# Side-chain swaps in a minibinder against an Actinopolymorpha tetratricopeptide repeat protein

The target was a tetratricopeptide repeat-containing protein from Actinopolymorpha cephalotaxi.

Target sequence, possibly a single domain: MLSRHEDAAACRLRAIGIQHDIGDRTGEAGSWNNLSRSYVGLGRLKDAFEALGRALSIQEDAEDTYGLGQTYASYGEAHLAAGNAAEAAENLRRSLELTRRRDDQVGAAWALTLLGDAVDLGGERAAARRHWQEALDIYTRAGDSRAKALRVRLASPITPLKVRQQAHSTLS

Starting binder sequence: LKNFLKPMSPAELREFGRELAEFLEEHPDKAAEYVKYMLRKLLDPALEANAEVVADAYERVVRRRR

Backbone model:
């Protein structure tokens, strides 16, 4: 009946309500961000962008640069799902700047992975491979299991976007 | 408040919810702080059932005390 993404969306809406009631603005923004990812999984892109806008507003008001880095990456992910290569890349460069400034290596690697996908969608395969390689280097040094999927992607002539969409992402 | 950061069976979720509600009732002045911490840790989609139990416990305990 309800998909797993629909159950996740309902859960996040409840969490948002509680976090709002208890005054946890940082937690609320994180839940809006997770809700957006559930909406992307449902193909409900307008709802995803609305949820991202709410997360962004809270994080800008709170000057939450960690959260902003995550939310810009989620904007990039949503734009990739919408086929908007230029907008995806713009948001992912913002995420990469913020995550690097904070020494958030795993966040930077996630942003680089998606940035590679965005520039590849825009026809810049050589640049895409450089971004994926940098993400792979970071994940490898961190011992992060996401390194494995990037090794496969870099060895493959197949467009990574189709593989990523099918694979339910090597998500977390 | 044991390890709530792993998936639980339905029976484990019921026990967790009962224990959490009792814990929050015993610490009403810190209930919002505990729930804030727990919900932040339960952002992983694999743990959504755990997050639902935390939400249920909070709503039962805090709203009834109002």
């Amino acid at each position: 009946m309800l998909s797993r993404h629909e159950d996740a969306a309902a859960c996040r809406l409840r969490a948002i309500g509680i976090q709002h009631d208890i005054g946890d603005r940082t937690g609320e923004a994180g839940s809006w961000n997770n809700l957006s990812r559930s909406y992307v999984g449902l193909g409900r892109l307008k709802d995803a962008f609305e949820a991202l806008g709410r997360a962004l507003s809270i994080q800008e008001d709170a000057e939450d640069t960690y959260g902003l880095g995550q939310t810009y990456a989620s904007y990039g992910e949503a734009h990739l799902a919408a086929g908007n290569a230029a907008e995806a890349a713009e948001n992912l460069r913002r995420s990469l700047e913020l995550t690097r400034r904070r020494d958030d290596q795993v966040g930077a690697a996630w942003a680089l992975t998606l940035l590679g996908d965005a520039v590849d969608l825009g026809g810049e395969r050589a640049a895409a491979r450089r971004h994926w390689q940098e993400a792979l280097d970071i994940y490898t040094r961190a011992g992060d299991s996401r390194a494995k999927a990037l090794r496969v992607r870099l060895a493959s002539p197949i467009t990574p976007l189709k593989v990523r969409q099918q694979a339910h992402s090597t998500l977390s | 408040l044991k390890n709530f950061l792993k998936p639980m069976s339905p029976a484990e979720l019921r026990e967790f919810g009962r224990e959490l509600a009792e814990f929050l009732e015993e610490h009403p002045d810190k209930a919002a702080e505990y729930v804030k911490y727990m919900l932040r840790k339960l952002l992983d989609p694999a743990l959504e059932a755990n997050a639902e139990v935390v939400a249920d416990a909070y709503e039962r305990v805090v709203r009834r005390r109002r």

All structures and outcomes described here are computed predictions, and none was checked by experiment.

## 1. Candidate E59F

With the starting binder as the baseline, E59F replaced a helix 3 glutamate that formed a salt bridge with target R14 and packed against target I18. The candidate ranked lower and could not be placed on the target with confidence. Phenylalanine offers nonpolar surface but no charge to pair with arginine, which probably contributed.

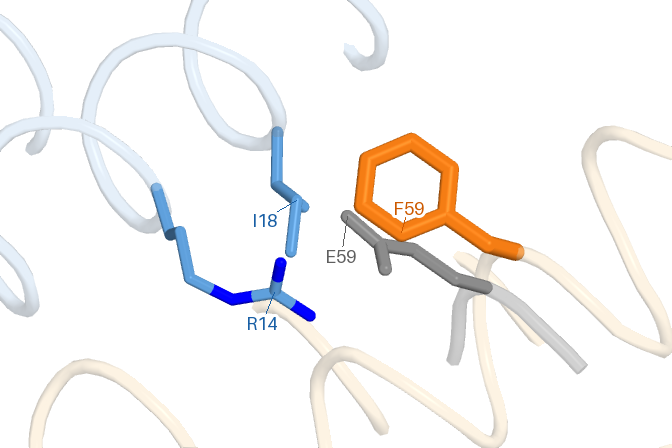
E59F beside target R14 and I18, with the old side chain gray, the new one orange and target residues blue. In every panel, a dashed line is a polar contact in that particular model; only those that persist from model to model count as bonds in the text.

## 2. Candidate E59K

E59K reversed the charge of the same glutamate, next to target R14 and I18. The calculation disfavored this swap, again yielding no reliable binding mode. Lysine could repel R14, but the shared result with phenylalanine suggested that loss of the acid was the common problem.

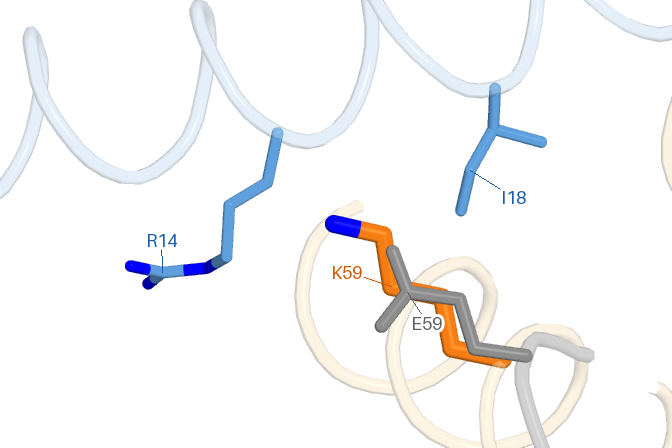
E59K with target R14 and I18.

## 3. Candidate M8Q+F23L+L43E

Binder M8, in a loop, and F23, in helix 1, had no consistent target contact. Loop residue L43 packed against target G30 and made a backbone hydrogen bond to target N34.

The candidate came out far ahead in the prediction and became the baseline. Q8 and L23 stayed off the interface, and E43 only grazed target R12 and N34. Elsewhere, hydrogen bonds appeared from binder R40 to target T26 and from binder Y58 to target D21. These may reflect better seating, but no single swap could be credited.

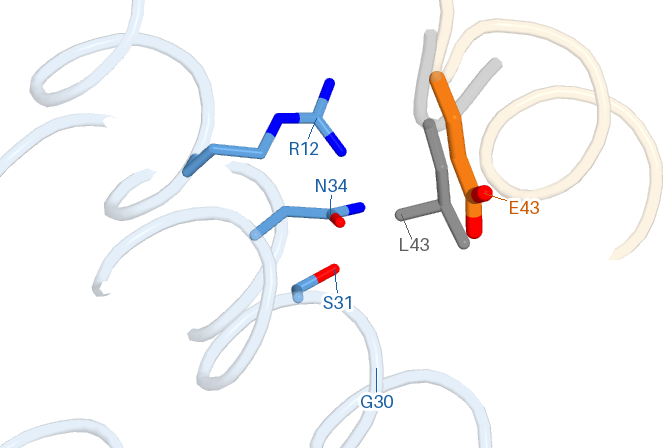
L43E with target R12, G30, S31 and N34.

## 4. Candidate Y58M+E59R+R63K

All three swaps lay in helix 3. Binder Y58 packed against target I18 and I22 and hydrogen-bonded to target D21, while binder E59 and R63 formed salt bridges with target R14 and D21, respectively.

This combination ranked far lower, with no dependable placement. Arginine at binder position 59 fitted the earlier pattern of losing the acid, although removal of the tyrosine ring and hydroxyl may also have mattered.

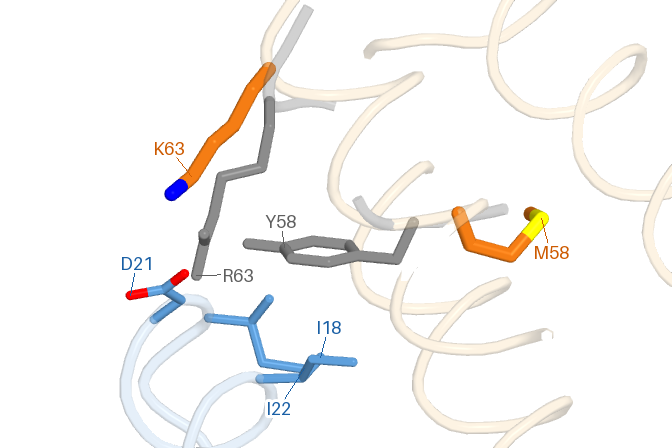
Y58M and R63K, overlaid on the earlier design's pose, with target I18, D21 and I22.

## 5. Candidate R63L

R63L removed the helix 3 arginine that formed a salt bridge with target D21. The ranking was essentially unchanged, and the baseline was kept. Leucine made only marginal contact with D21, so this ion pair appeared dispensable, perhaps because it lay near the helix end, where water could compete for both charges.

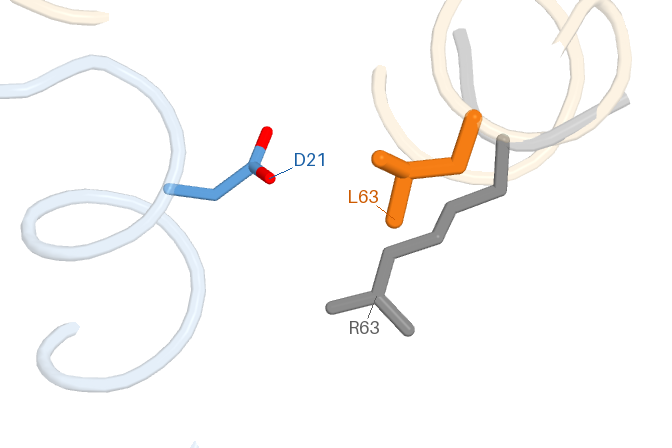
R63L with target D21.

## 6. Candidate E43D+Y58F+E59W

Binder E43 lightly touched target R12 and N34. Binder Y58 contacted target I18, I22 and D21, and binder E59 paired with target R14.

The set was strongly disfavored by the calculation, and its position on the target was uncertain. Tryptophan removed the acid facing R14, a plausible cause, but the shortened loop side chain and missing tyrosine hydroxyl could not be assessed separately.

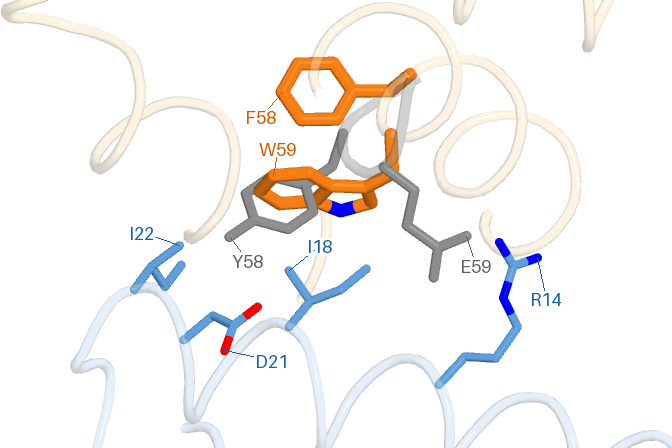
Y58F and E59W, overlaid on the earlier design's pose, with target R14, I18, D21 and I22.

## 7. Candidate K36E+E52Q+R66Q

Binder K36, in helix 2, packed against target D24. E52, in helix 3, packed against target R14 and formed a salt bridge with it, while the binder's terminal R66 brushed target D21.

The candidate came out behind in the prediction. It adopted a different pose, in which none of the new residues kept a stable target contact. Placing an acid near D24 while neutralizing one near R14 may have undermined the original charge match.

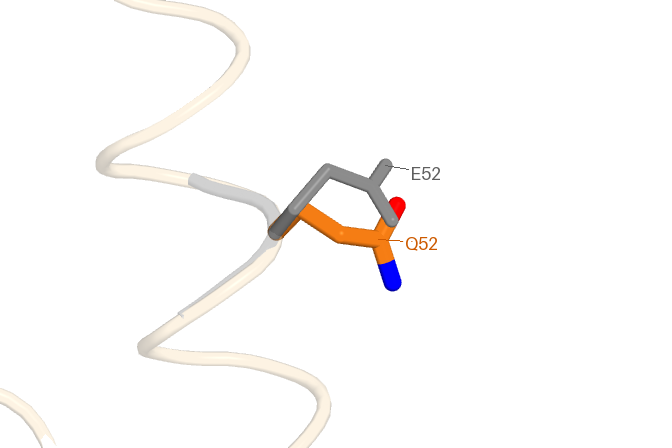
E52Q, with the old binder overlaid on the new pose and no target residue near enough to draw.

## 8. Candidate A32L+K36M+R63H

In helix 2, binder A32 and K36 rested against target I22 and D24, respectively. Binder R63 paired with target D21.

Together these swaps were expected to hurt considerably, and no convincing complex emerged. Because binder position 63 had tolerated leucine, the helix 2 changes were the likelier cause. A leucine in place of the small A32 might have crowded I22.

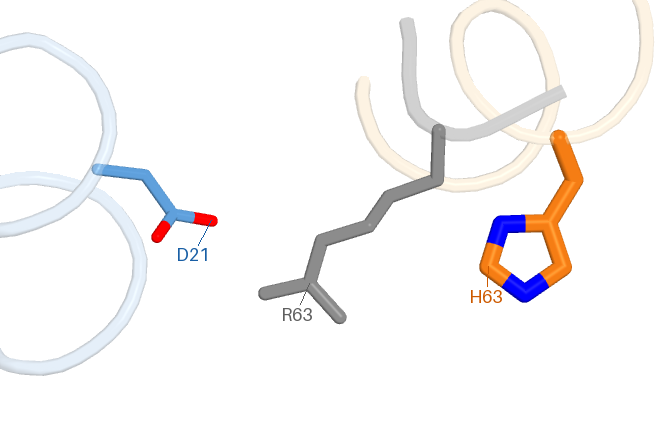
R63H, overlaid on the earlier design's pose, with target D21.

## 9. Candidate L42E

L42E altered a loop residue whose backbone hydrogen-bonded to target R12. This single swap ranked far below the baseline and left the binding mode unresolved. Glutamate retains the same backbone groups, so the contact alone did not explain the result. Leucine may have supported the loop's shape, or the site may have been too sheltered for a charge.

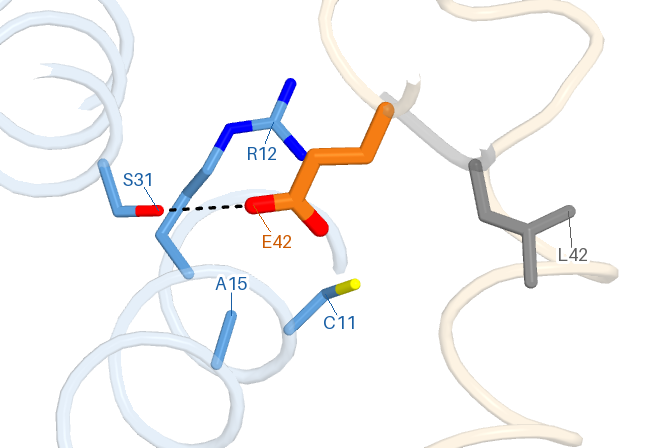
L42E with target C11, R12, A15 and S31.

## 10. Candidate A51V

A51V enlarged a helix 3 alanine that was just within reach of target C11 and R12. The prediction put it roughly level with the baseline, which was retained. Valine packed against C11, but the hydrogen bond from binder Y58 to target D21 disappeared. There seemed to be room for a larger side chain, without a net benefit.

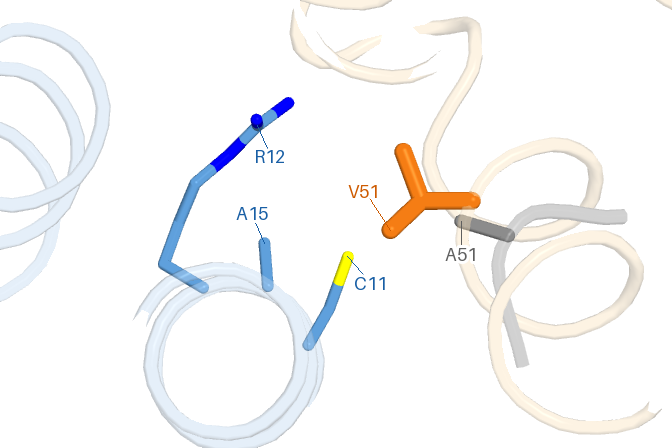
A51V with target C11, R12 and A15.

## 11. Candidate K36Q+R40V+D56S

Binder K36 packed against target D24, and binder R40, also in helix 2, formed a salt bridge with D24 and a hydrogen bond with target T26. D56, in helix 3, paired with target R14.

The calculation heavily disfavored this candidate. The binder took up another pose, with all three new residues lacking persistent target contacts. Removing salt bridges from both helices probably deprived it of anchors that set its orientation.

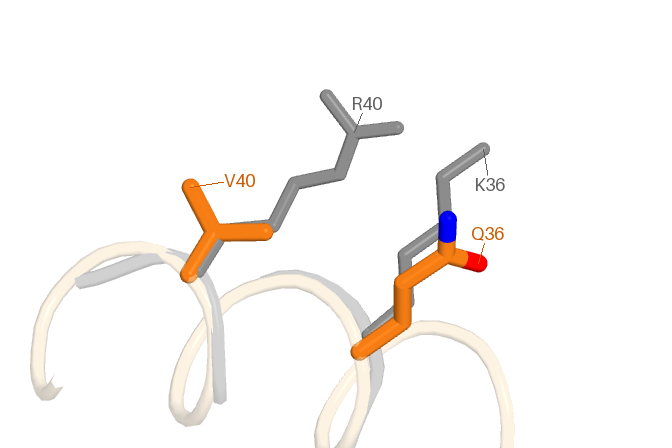
R40V and K36Q, with the old binder overlaid on the new pose and no target residue near enough to draw.

## 12. Candidate E48D

E48D shortened a helix 3 glutamate that packed against target A8 and C11. The swap was expected to help, and it was carried into the baseline. Aspartate kept the C11 contact and formed a salt bridge with target R12, although binder Y58 lost its hydrogen bond to target D21. The shorter side chain probably held the same charge in a better position for R12.

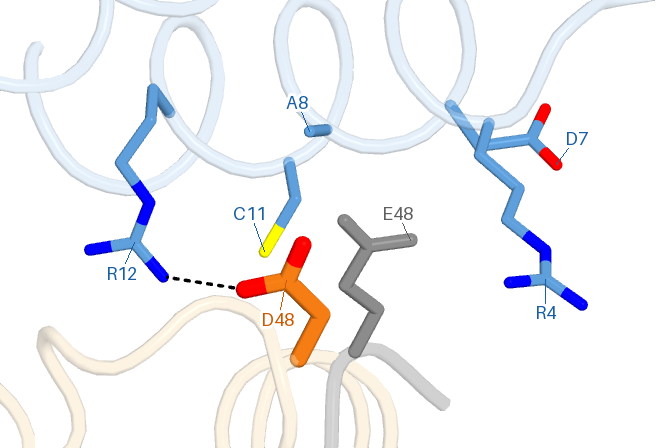
E48D with target R4, D7, A8, C11 and R12.

## 13. Candidate L13R+K36A+V61F

Binder L13, in helix 1, and V61, in helix 3, made no lasting target contact. Binder K36 lay against target D24.

The candidate ranked higher and became the new baseline. A36 still packed against D24, while R13 and F61 remained off the interface. Binder L39 gained packing with target Q19, and binder E59 with target I18. The hydrogen bond from binder R40 to target T26 and the salt bridge from binder E52 to target R14 were lost. A smaller residue 36 may have let the helices settle differently, but the other swaps could have acted through the binder's fold.

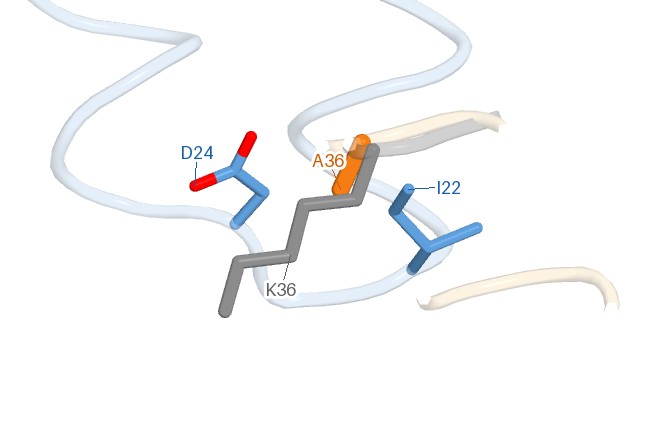
K36A with target I22 and D24.

## 14. Candidate L39W+E52D+D56Q

Binder L39, in helix 2, packed against target I18 and Q19. Binder E52 now only skimmed target C11 and R14, whereas binder D56 formed a salt bridge with R14.

The prediction placed this candidate far behind. W39 kept leucine's contacts and added target A15, and D52 packed against C11 and paired with R14. However, Q56 scarcely reached R14, and binder D48 lost its C11 contact. The added contacts evidently did not compensate, possibly because tryptophan was too bulky or the acid was better placed at binder position 56.

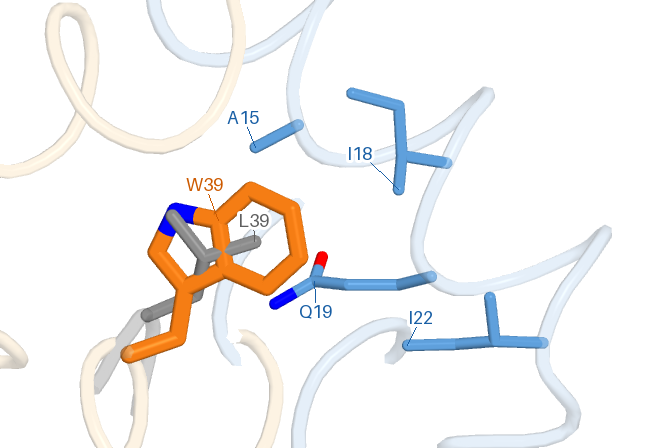
L39W with target A15, I18, Q19 and I22.

## 15. Candidate E43Q+D48L+A55D

In this baseline, binder E43 made a backbone hydrogen bond to target N34. Binder D48 contacted target C11 and paired with target R12, and A55, in helix 3, packed against target R14.

The candidate ranked much lower. Q43 kept the backbone bond and touched target G30, L48 packed against target R4, A8 and C11, and D55 added a salt bridge to R14. Binder E52 paired with target R4 but also approached the like-charged target D7. Meanwhile, binder A32, A36 and L39 lost their packing against target I22, D24 and I18, respectively. Losing the R12 salt bridge and this helix 2 packing probably outweighed the gains.

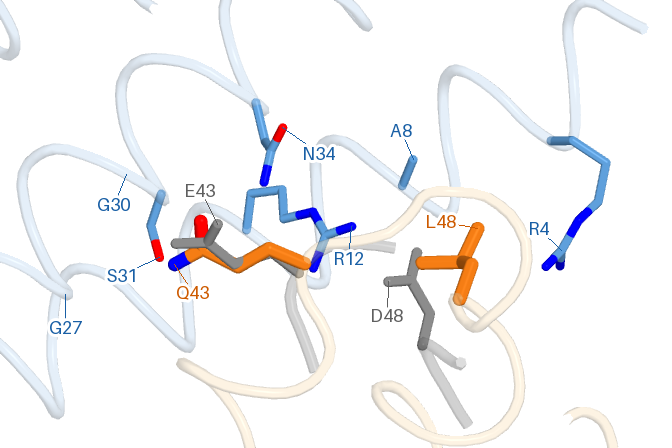
E43Q and D48L with target R4, A8, R12, G27, G30, S31 and N34.

## 16. Candidate A36H+L39Q+Y58V

Binder A36 rested against target D24, binder L39 against target I18 and Q19, and binder Y58 against target I18 and I22.

These swaps were strongly disfavored, and the calculation did not settle on a trustworthy pose. A polar glutamine and a short valine would both cover the target's isoleucines less well, though histidine's bulk near D24 may have contributed too.

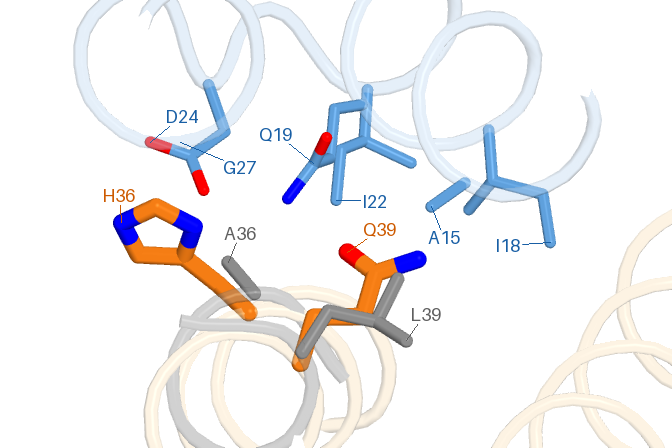
L39Q and A36H, overlaid on the earlier design's pose, with target A15, I18, Q19, I22, D24 and G27.

## 17. Candidate A36L+D56L+Y58F

This set changed binder A36 beside target D24, binder D56 in its salt bridge with target R14, and binder Y58 on target I18 and I22.

It came out far behind in the prediction, without a credible docking arrangement. Leucine cannot pair with R14, making D56L a plausible cause. Y58F was again accompanied by loss of an acid, so the hydroxyl's own value remained unknown.

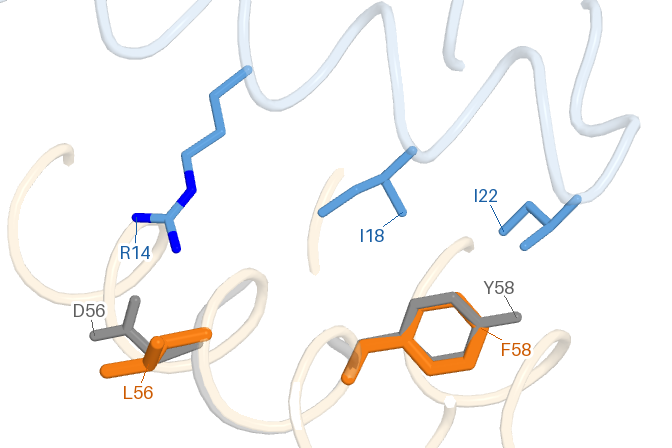
Y58F and D56L, overlaid on the earlier design's pose, with target R14, I18 and I22.

## 18. Candidate D48E+E52Y+Y58L

Binder D48 contacted target C11 and R12, binder E52 lightly touched target C11 and R14, and binder Y58 covered target I18 and I22.

The combination was expected to hurt substantially. The pose shifted, leaving E48 in slight contact with target D7 and A8, Y52 on C11, and L58 on I18 alone. Binder A31 reached I22 and binder V35 reached target A15 and I18, while binder A32, A36 and L39 lost their contacts with target I22, D24 and I18. Reversing the favored E48D swap and shrinking binder residue 58 may both have encouraged the slip.

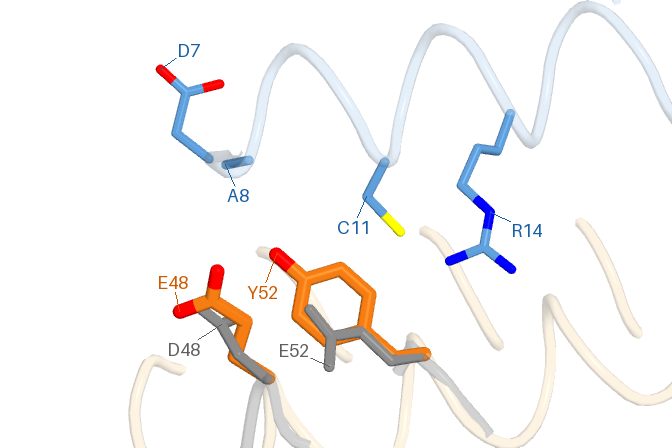
D48E and E52Y, with the old binder overlaid on the new pose, beside target D7, A8, C11 and R14.

## Final design and the target's preferences

Candidate 13 was the best design overall, carrying M8Q+L13R+F23L+K36A+L43E+E48D+V61F. It ranked far above the starting binder, and its interface was predicted with confidence.

Final binder sequence: LKNFLKPQSPAERREFGRELAELLEEHPDKAAEYVAYMLRKLEDPALDANAEVVADAYERFVRRRR

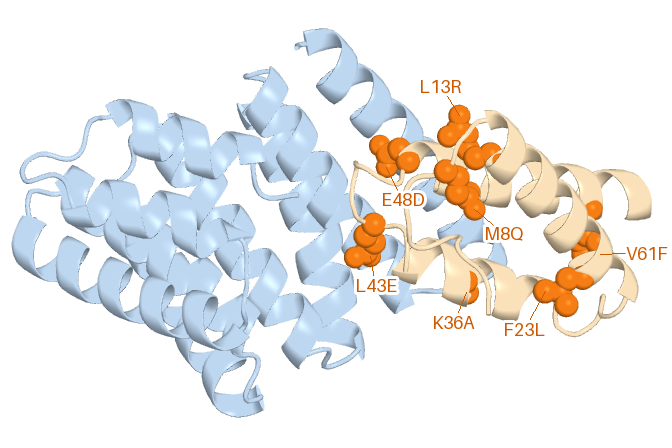
The final complex, with the target pale blue, the binder pale orange and side chains that differ from the start shown as orange spheres.

The predictions favored acids facing the target's arginines. Single swaps supported glutamate at binder position 59, opposite target R14, and aspartate over glutamate at position 48, opposite target R12. Binder D56, also on R14, and binder R40, on target D24, appeared worth keeping, although they were changed only in combinations.

Target I18 and I22 were best covered by binder L39 and Y58, with small alanines at binder positions 32 and 36 against target I22 and D24. This evidence also came from combined swaps. In the binder's loop, L42 and E43 made backbone hydrogen bonds to target R12 and N34, and leucine was strongly preferred to glutamate at position 42. Binder positions 51 and 63 tolerated valine and leucine, respectively.

The calculations argued against removing the acid at binder position 59, placing one at position 42, or accepting extra contacts at the expense of the existing salt bridges and helix 2 packing.